# Reshaping a nanobody against an ACB domain

The target was an ACB domain-containing protein from Ecdysozoa.

Target sequence: MGSAVEEAFEKSAADVRNLKSRPTDSELLEVYGLYKQATVGDNNEDAPRFLEFKAKSKWSAWKSYEGISKEEAMQKYTEKVQELVKKYGLT

Starting nanobody sequence: QVQLVESGGGLVQAGGSLTLSCVASGRTSSIDAMGWFRQAPGKEREFVAAIKWSDGRTNYADSVKGRFTISRDDAKNTVYLQMNSLKPEETAVYYCAALVAHRVGRVSIYKGYWGQGTQVTVSS

Predicted starting complex, target first:
């Protein structure tokens, strides 16, 4: 019953867990932000306490995709994960 | 990289006041927030106060609300902590901290920087 976009998104979410090598922090943050935009939508969470270093990076990555539809975020997520699979390989 | 230098620590009697300063230098244009942590002997470092660099919004630990005030001087890249009505249990090394944004592609990675600390001793 899922759309082709949703099915590709779910496959990509599984693939990203099976990369042969760990992507860079910036690549992981991009994937995280797109995943949250695809599954939740716009980031309406309050920003973390000012000196919460890791939480701020994650919050900001998700916020950077504000306004992108869930479907578009799924497509961008799939594209990004496919790039990572080509770069790092699958187990 | 950002370097942080604290000053203003010292010995003060209970009920007294003290002002701490922290000057940031180096690549300071991307500072997101600055603030203070403290560490008493045998205890873990704990949050005290922070100020958002862009708009001056502040956060405080519950234990210091109403007694401590954090402020900034943008031109000097300096944050201040005014500590009033000091208590003996606030004896600690006070560390300046800064959160700095590093843009990498579409995303920002936020990194923390620490000063070497300044001793505050509150005697009865």
């Amino acid at each position: 019953m899922g759309s082709a976009v949703e099915e590709a998104f779910e496959k990509s979410a599984a693939d990203v867990r099976n990369l042969k090598s760990r992507p860079t922090d910036s690549e992981l943050l991009e994937v995280y932000g797109l995943y949250k935009q695809a599954t939740v939508g716009d980031n309406n969470e309050d920003a973390p306490r000012f000196l919460e270093f890791k939480a701020k990076s994650k919050w900001s990555a998700w916020k950077s995709y504000e306004g992108i539809s869930k479907e578009e975020a799924m497509q961008k997520y799939t594209e990004k994960v496919q790039e990572l699979v080509k770069k790092y390989g699958l187990t | 990289q950002v370097q942080l230098v604290e000053s203003g620590g010292g010995l003060v009697q209970a009920g007294g006041s003290l002002t701490l300063s922290c000057v940031a230098s180096g690549r300071t244009s991307s500072i997101d927030a600055m603030g203070w942590f403290r560490q008493a002997p045998g205890k873990e470092r704990e949050f005290v106060a922070a100020i958002k660099w862009s708009d001056g919004r502040t956060n405080y630990a519950d234990s210091v609300k109403g007694r401590f005030t954090i402020s900034r001087d943008d031109a000097k890249n300096t944050v201040y902590l005014q500590m009033n009505s000091l208590k003996p249990e606030e004896t600690a090394v006070y560390y300046c901290a800064a959160l700095v944004a590093h843009r990498v592609g579409r995303v920002s990675i936020y990194k923390g920087y620490w000063g070497q600390g300044t001793q505050v001793t509150v005697s009865s």

All structures and effects on binding described here came from a structure prediction model, and none from a laboratory measurement.

## CDR3 and the target's helices

The first trial was L99V, in the nanobody's CDR3 (numbering runs sequentially along each chain), and computed binding went up sharply. Leu99 had rested against the target's Phe53 and Lys56, whereas the shorter valine sat between Leu51 and Phe53. Other binder residues found new partners too: Phe47 reached Leu51, Val107 reached Ala61, and Tyr110 reached Phe53. The salt bridge from the binder's Asp32 to Lys56 was lost. A compact, branched side chain probably let the surrounding surfaces fit together more closely. This design became the parent, the best so far and the basis for the next trial.

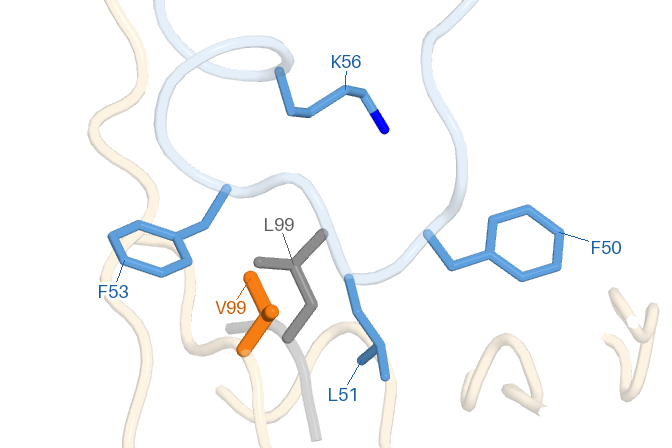
L99V beside the target's Phe50, Leu51, Phe53 and Lys56, with the old side chain in gray, the new one in orange and target residues in blue. Throughout, dashed lines are the polar contacts of just the one model drawn; the text follows the consensus of the predictions, so the two can differ.

With V104S, predicted affinity stayed about level. Val104 had leaned on the target's Ser26, and serine turned that contact into a hydrogen bond, while the Asp32 salt bridge reappeared. A new hydrogen bond need not be a net gain, since both partners must give up bonds to water to form it. The parent kept its valine.

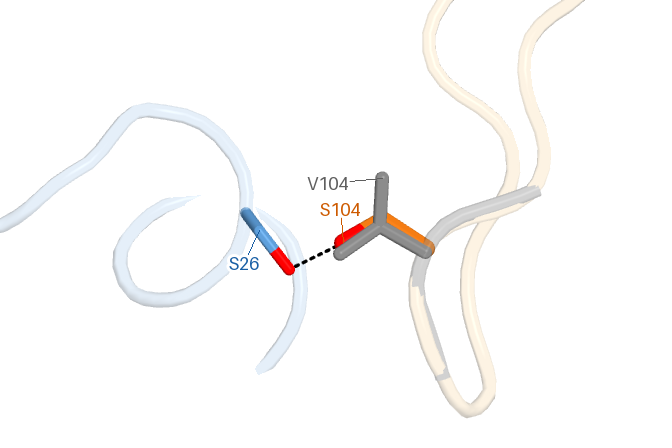
V104S next to the target's Ser26.

Next came V99E+V107L, and predicted affinity fell. Glu99 still touched the target's Leu51 and Phe53, and added a hydrogen bond to the Leu51 backbone and a salt bridge with Lys56. Leu107 kept Ser26, Glu30 and Ala61 but lost Leu29. Elsewhere the Asp32 bridge returned, while the binder's Phe47 left Leu51 and Val104 left Ser26. Placing a charge among hydrophobic side chains may have cost more than the new bonds repaid, or leucine may have fitted poorly. The trial could not separate these possibilities, and neither replacement was kept.

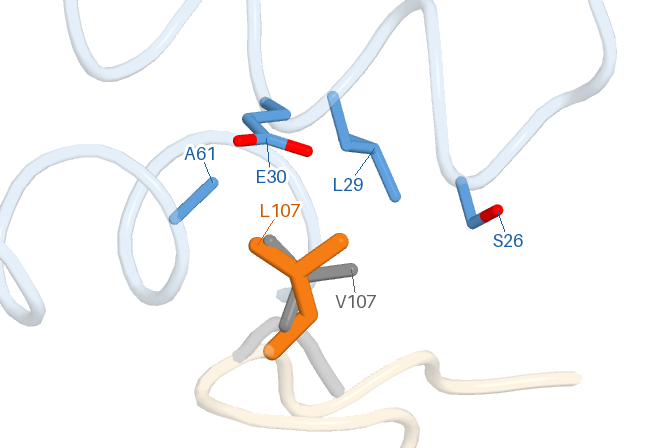
V107L among the target's Ser26, Leu29, Glu30 and Ala61.

G35S+R106Y sent computed binding far down. In CDR1, Ser35 pressed on the target's Leu51, which glycine had only grazed. In CDR3, Arg106 had lain along the target's Tyr65, but tyrosine gave up that contact and merely brushed Ser64. The binder's Asn59 also lost its packing against Phe50, and Val107 left Ala61. Either crowding near Leu51 or the loss of arginine's long, flexible reach could have been responsible. The parent stood.

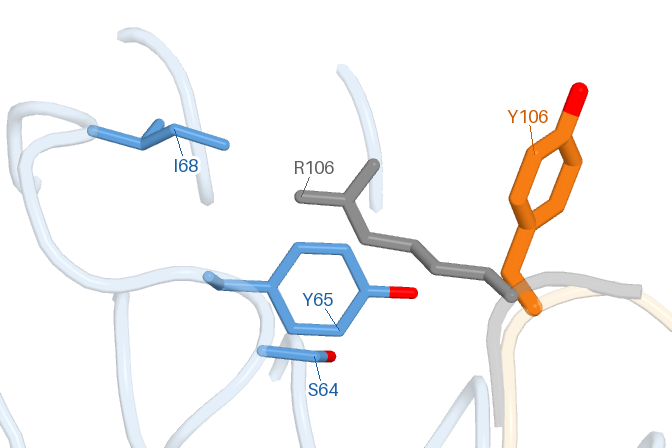
R106Y near the target's Ser64, Tyr65 and Ile68.

I109V removed a single methyl group, and predicted affinity rose. Ile109 had touched the target's Asp25 and Ser26, while valine touched Ser26 and Leu29. Exchanging a charged neighbor for a hydrophobic one suits a nonpolar side chain, which may explain the gain. The new parent carried both L99V and I109V.

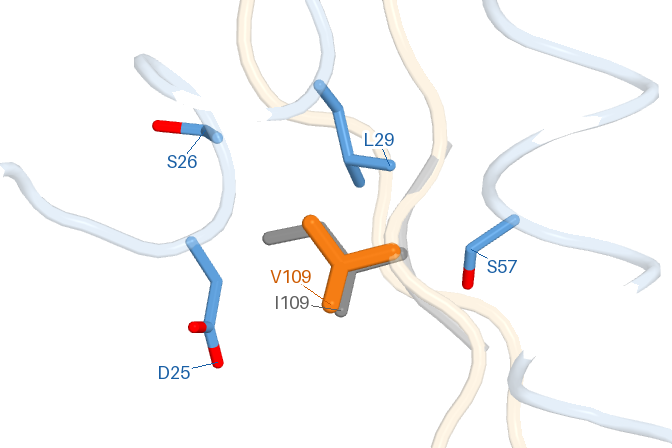
I109V with the target's Asp25, Ser26, Leu29 and Ser57.

## CDR1, CDR2 and the Phe50 loop

Computed binding dropped steeply with A33M. Like the alanine before it, Met33 in CDR1 touched the target's Phe50, so the extra length brought no new partner. Around it, the binder's Phe47 moved from Arg49 and Leu51 to Phe50, and Ala50 lost Leu51. The likely reading is that there was little room for a long side chain beside this protruding target loop. The replacement was dropped.

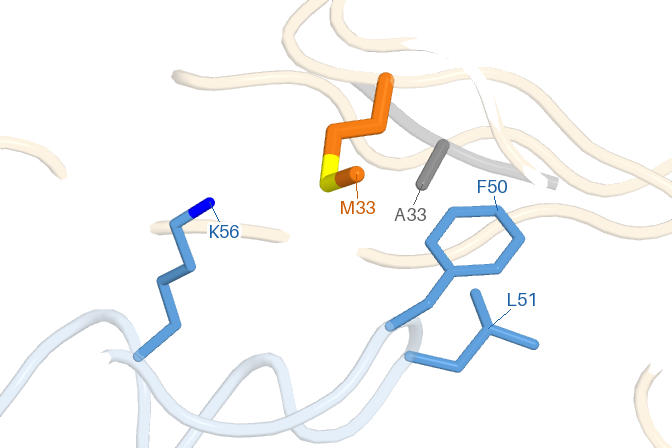
A33M beside the target's Phe50, Leu51 and Lys56.

The following trial, K52I in CDR2, lowered predicted affinity. Lys52 had lain against the target's Phe50, with its positive charge close to that of Lys56. Isoleucine removed the possible repulsion but made no lasting contact with the target, and the binder shifted its position. Its Phe37 and Phe47 met Phe50 and its Ala97 met Leu51, while Phe47 and Ala50 let go of Leu51. Lysine's long hydrocarbon stem had apparently been useful against the ring, and the shorter isoleucine could not stand in for it. The parent was unchanged.

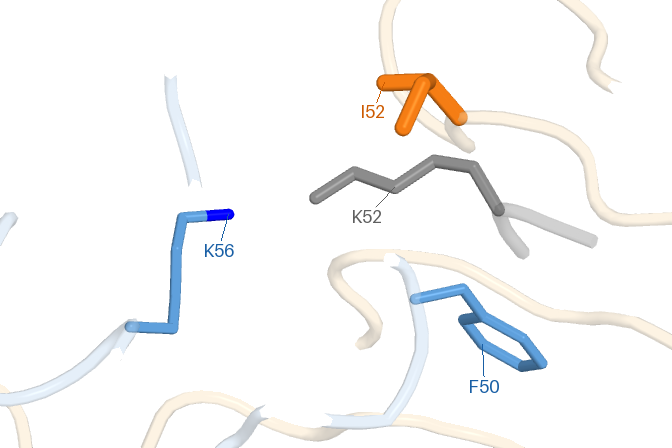
K52I with the target's Phe50 and Lys56.

## Around Phe53 and Lys56

Y110W, back in CDR3, brought a large fall in predicted affinity. Tyr110 had lain across the target's Phe53, Lys56 and Ser57, with a hydrogen bond from its own backbone to Ser57. Tryptophan preserved all of this and also reached Ser60, so the contacts did not explain the result. The larger double ring may simply have fitted this helix face less comfortably. Tyrosine stayed.

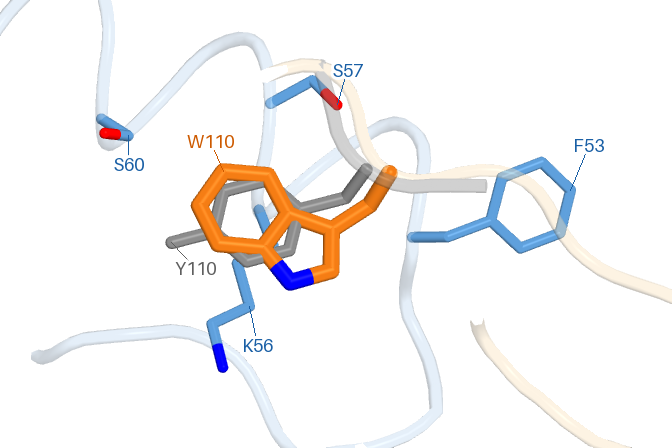
Y110W against the target's Phe53, Lys56, Ser57 and Ser60.

Under D32E, computed binding went down. In this parent, Asp32 in CDR1 only skimmed the target's Lys56, and glutamate held no consistent contact at all. The charge was the same, so the length and placement of the side chain presumably mattered, although so faint an original contact gave little to go on. The parent kept aspartate.

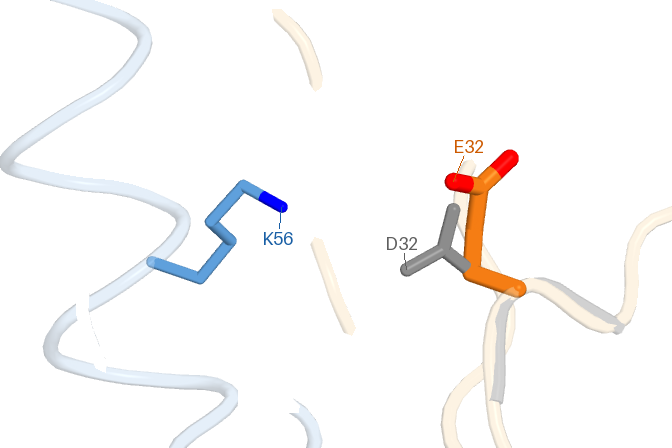
D32E near the target's Lys56.

## The cradle for Phe50 and Leu51

A97L+V99Y enlarged two CDR3 side chains, and predicted affinity fell a long way. Ala97 had been just within reach of the target's Leu51, yet leucine found no regular partner. Tyr99 touched Leu51 and Phe53, as valine had. The visible losses lay elsewhere: the binder's Phe47 left Arg49, Arg57 left Phe50, and Asn59 lost its hydrogen bond to the Phe50 backbone. The added bulk may have nudged the target loop away from CDR2, but neither replacement could be blamed individually. Both were discarded.

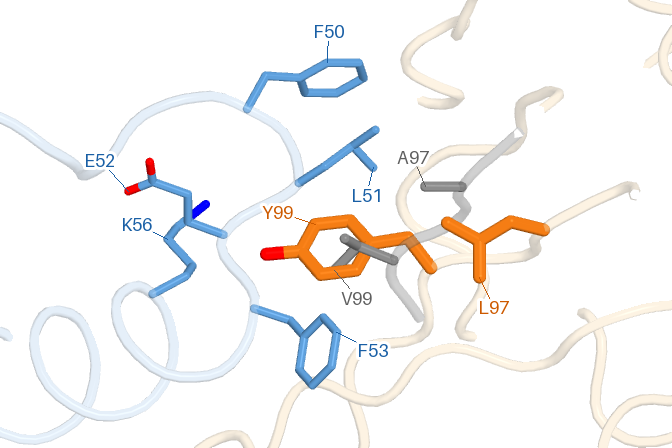
A97L+V99Y with the target's Phe50, Leu51, Glu52, Phe53 and Lys56.

The next pair was A33S+K52W, and computed binding went up. Ser33 remained small and stayed against the target's Phe50. Trp52 also lay against Phe50, offering a broad aromatic surface with no positive charge near Lys56. The binder's Phe37, Phe47 and Ala97 closed in on Phe50 as well, while Phe47 left Arg49 and Leu51, and Ala50 left Leu51.

A similar rearrangement had accompanied K52I, so the shift alone was unlikely to explain the gain. Unlike isoleucine, tryptophan removed the charge while keeping hold of the ring. That is a plausible reason, but the credit belongs to the pair, since neither replacement was tried alone. Both joined L99V and I109V in the new parent.

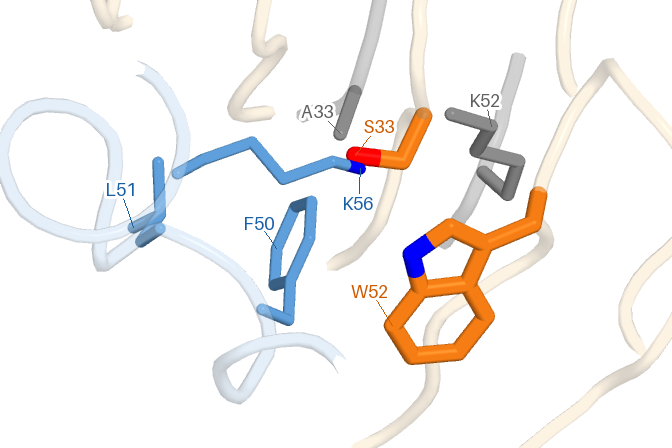
A33S+K52W beside the target's Phe50, Leu51 and Lys56.

## Positions 110 and 32, facing Lys56

Y110F left predicted affinity essentially unchanged. In this parent, Tyr110 covered the target's Phe53, Lys56, Ser57 and Ser60. Phenylalanine did the same and kept the backbone hydrogen bond to Ser57. The ring therefore seemed to do the work, with little help from the hydroxyl. The parent retained tyrosine.

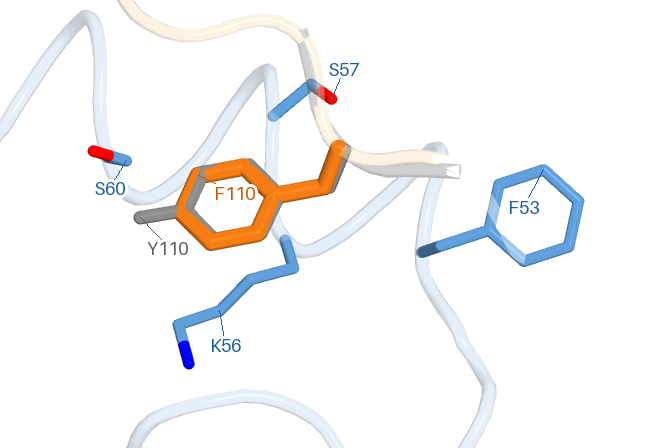
Y110F against the target's Phe53, Lys56, Ser57 and Ser60.

For D32W, computed binding went down heavily. Asp32 formed a salt bridge with the target's Lys56 in this parent, and tryptophan exchanged it for packing against Lys56 and Phe50. Meanwhile the binder's Ala97 lost Phe50 and Tyr110 lost Ser60. The large ring appeared to disturb the neighboring fit as well as removing a complementary charge. It was not carried forward.

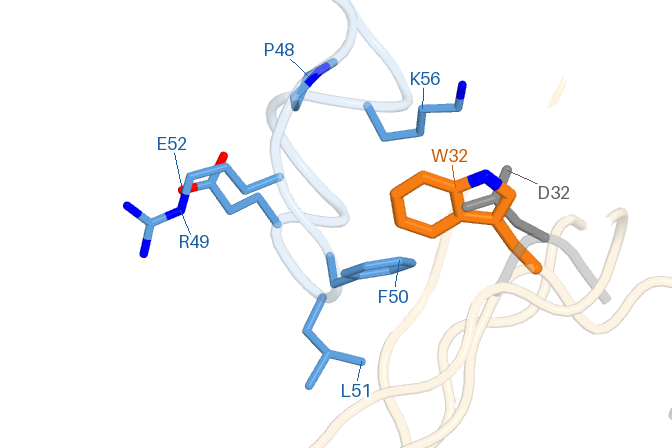
D32W amid the target's Pro48, Arg49, Phe50, Leu51, Glu52 and Lys56.

Predicted affinity also fell sharply with D32N+V107L. Asparagine is about the size of aspartate but neutral, and the salt bridge dwindled to a glancing contact with the target's Lys56. Leu107 kept the valine's partners, Ser26, Leu29, Glu30 and Ala61, while the binder's Val99 lost Phe53. The missing charge was a natural suspect, but V107L had now appeared in two unfavorable pairs and may have contributed. The parent kept Asp32 and Val107.

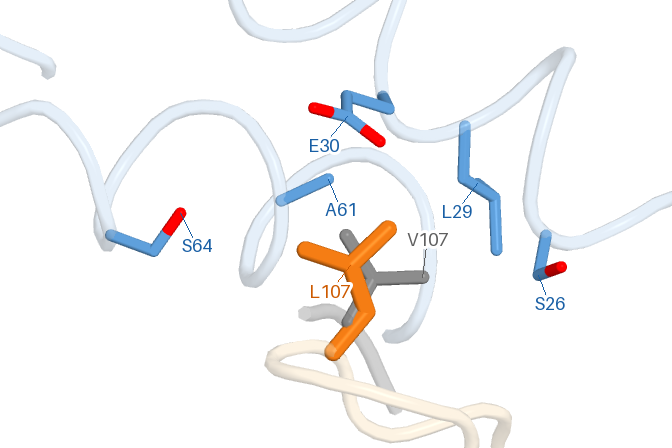
V107L with the target's Ser26, Leu29, Glu30, Ala61 and Ser64.

Y110N produced a steep decline in computed binding. Asparagine kept the backbone hydrogen bond and still touched the target's Phe53 and Lys56, but it no longer lay against Ser57 or Ser60. The hydrogen bond was evidently not enough. Taken with the phenylalanine and tryptophan results, this suggested that the site suits a single aromatic ring. Tyr110 remained.

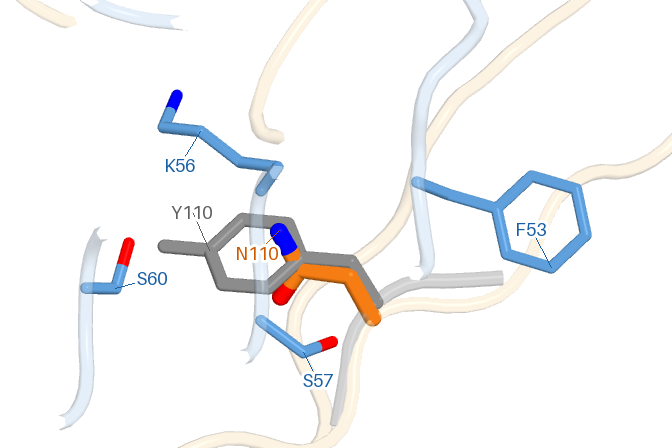
Y110N near the target's Phe53, Lys56, Ser57 and Ser60.

## Beside Leu51 and Phe53

With S33W, predicted affinity fell far below the parent's. Ser33 had touched only the target's Phe50, whereas tryptophan also reached Leu51 and hydrogen-bonded to the Phe50 backbone. However, the binder's Phe37 lost both Phe50 and Leu51, and Ala97 lost Phe50. Like methionine earlier, a large residue here seemed to displace the target loop from its other partners. Serine was retained.

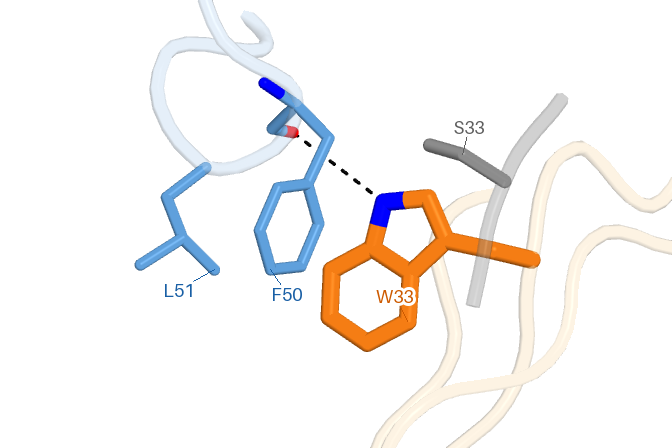
S33W beside the target's Phe50 and Leu51.

A97P made no appreciable difference to computed binding. Proline touched the target's Phe50 and Leu51 just as alanine had. Its compact, nonpolar ring apparently fitted the space without adding anything useful, and the parent kept Ala97.

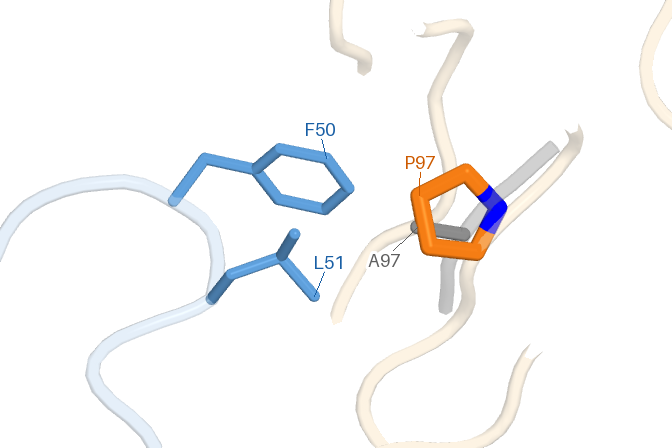
A97P with the target's Phe50 and Leu51.

V99W+Y110A drove predicted affinity far down. In the parent, Val99 had met the target's Leu51 and Phe53, and Tyr110 had spanned the helix from Phe53 to Ser60. With both replaced, the model could not place the nanobody reliably, so no new contacts could be read. Crowding at 99 and loss of the ring at 110 would each fit the earlier trials, but their shares were unknown. Neither was adopted.

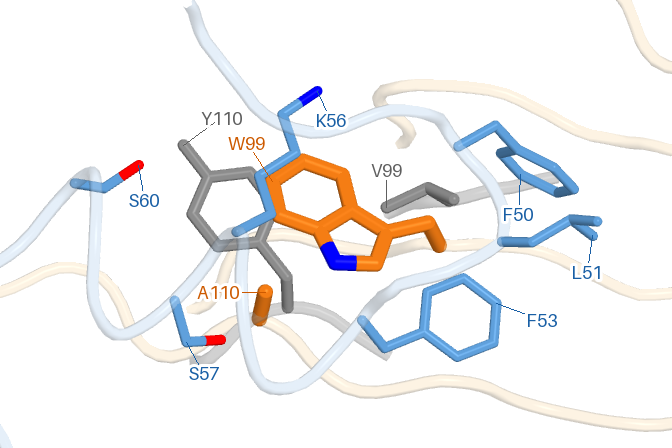
V99W+Y110A with the target's Phe50, Leu51, Phe53, Lys56, Ser57 and Ser60.

## What this target wants from a binder

The best design overall carried A33S+K52W+L99V+I109V. Its computed binding was far above that of the starting nanobody, and its interface was predicted with confidence.

Final sequence: QVQLVESGGGLVQAGGSLTLSCVASGRTSSIDSMGWFRQAPGKEREFVAAIWWSDGRTNYADSVKGRFTISRDDAKNTVYLQMNSLKPEETAVYYCAAVVAHRVGRVSVYKGYWGQGTQVTVSS

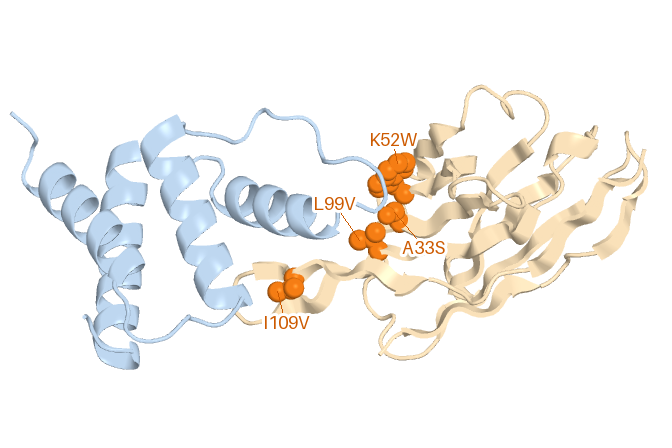
The whole final complex, with the target in pale blue, the binder in pale orange and the side chains that differ from the start as orange spheres.

The predictions favored a close, largely hydrophobic cradle for the target's Phe50 and Leu51. The binder's framework residues Phe37, Phe47 and Trp114 contributed to it, along with Ala50 in CDR2. The cradle did best with an aromatic Trp52 paired with a small Ser33, a compact alanine or proline at 97, and valine at 99, between Leu51 and Phe53.

Along the target's helices, the predictions favored a single aromatic ring at binder position 110, either tyrosine or phenylalanine, and a short acidic Asp32 facing Lys56. Val107 against Ser26, Leu29, Glu30 and Ala61, and Arg106 against Tyr65, were best left in place, although both were only replaced in pairs. Position 104 accepted valine or serine. Valine was preferred to isoleucine at 109, though it was not among the final model's clear contacts.

The predictions argued against bulk at binder positions 32 and 33, isoleucine at 52, and either a double ring or a small side chain at 110. Designs with a large or charged residue at 99 also fared poorly. Extra hydrogen bonds and contacts did not by themselves raise predicted affinity, and this target favored side chains sized to let their neighbors stay in place.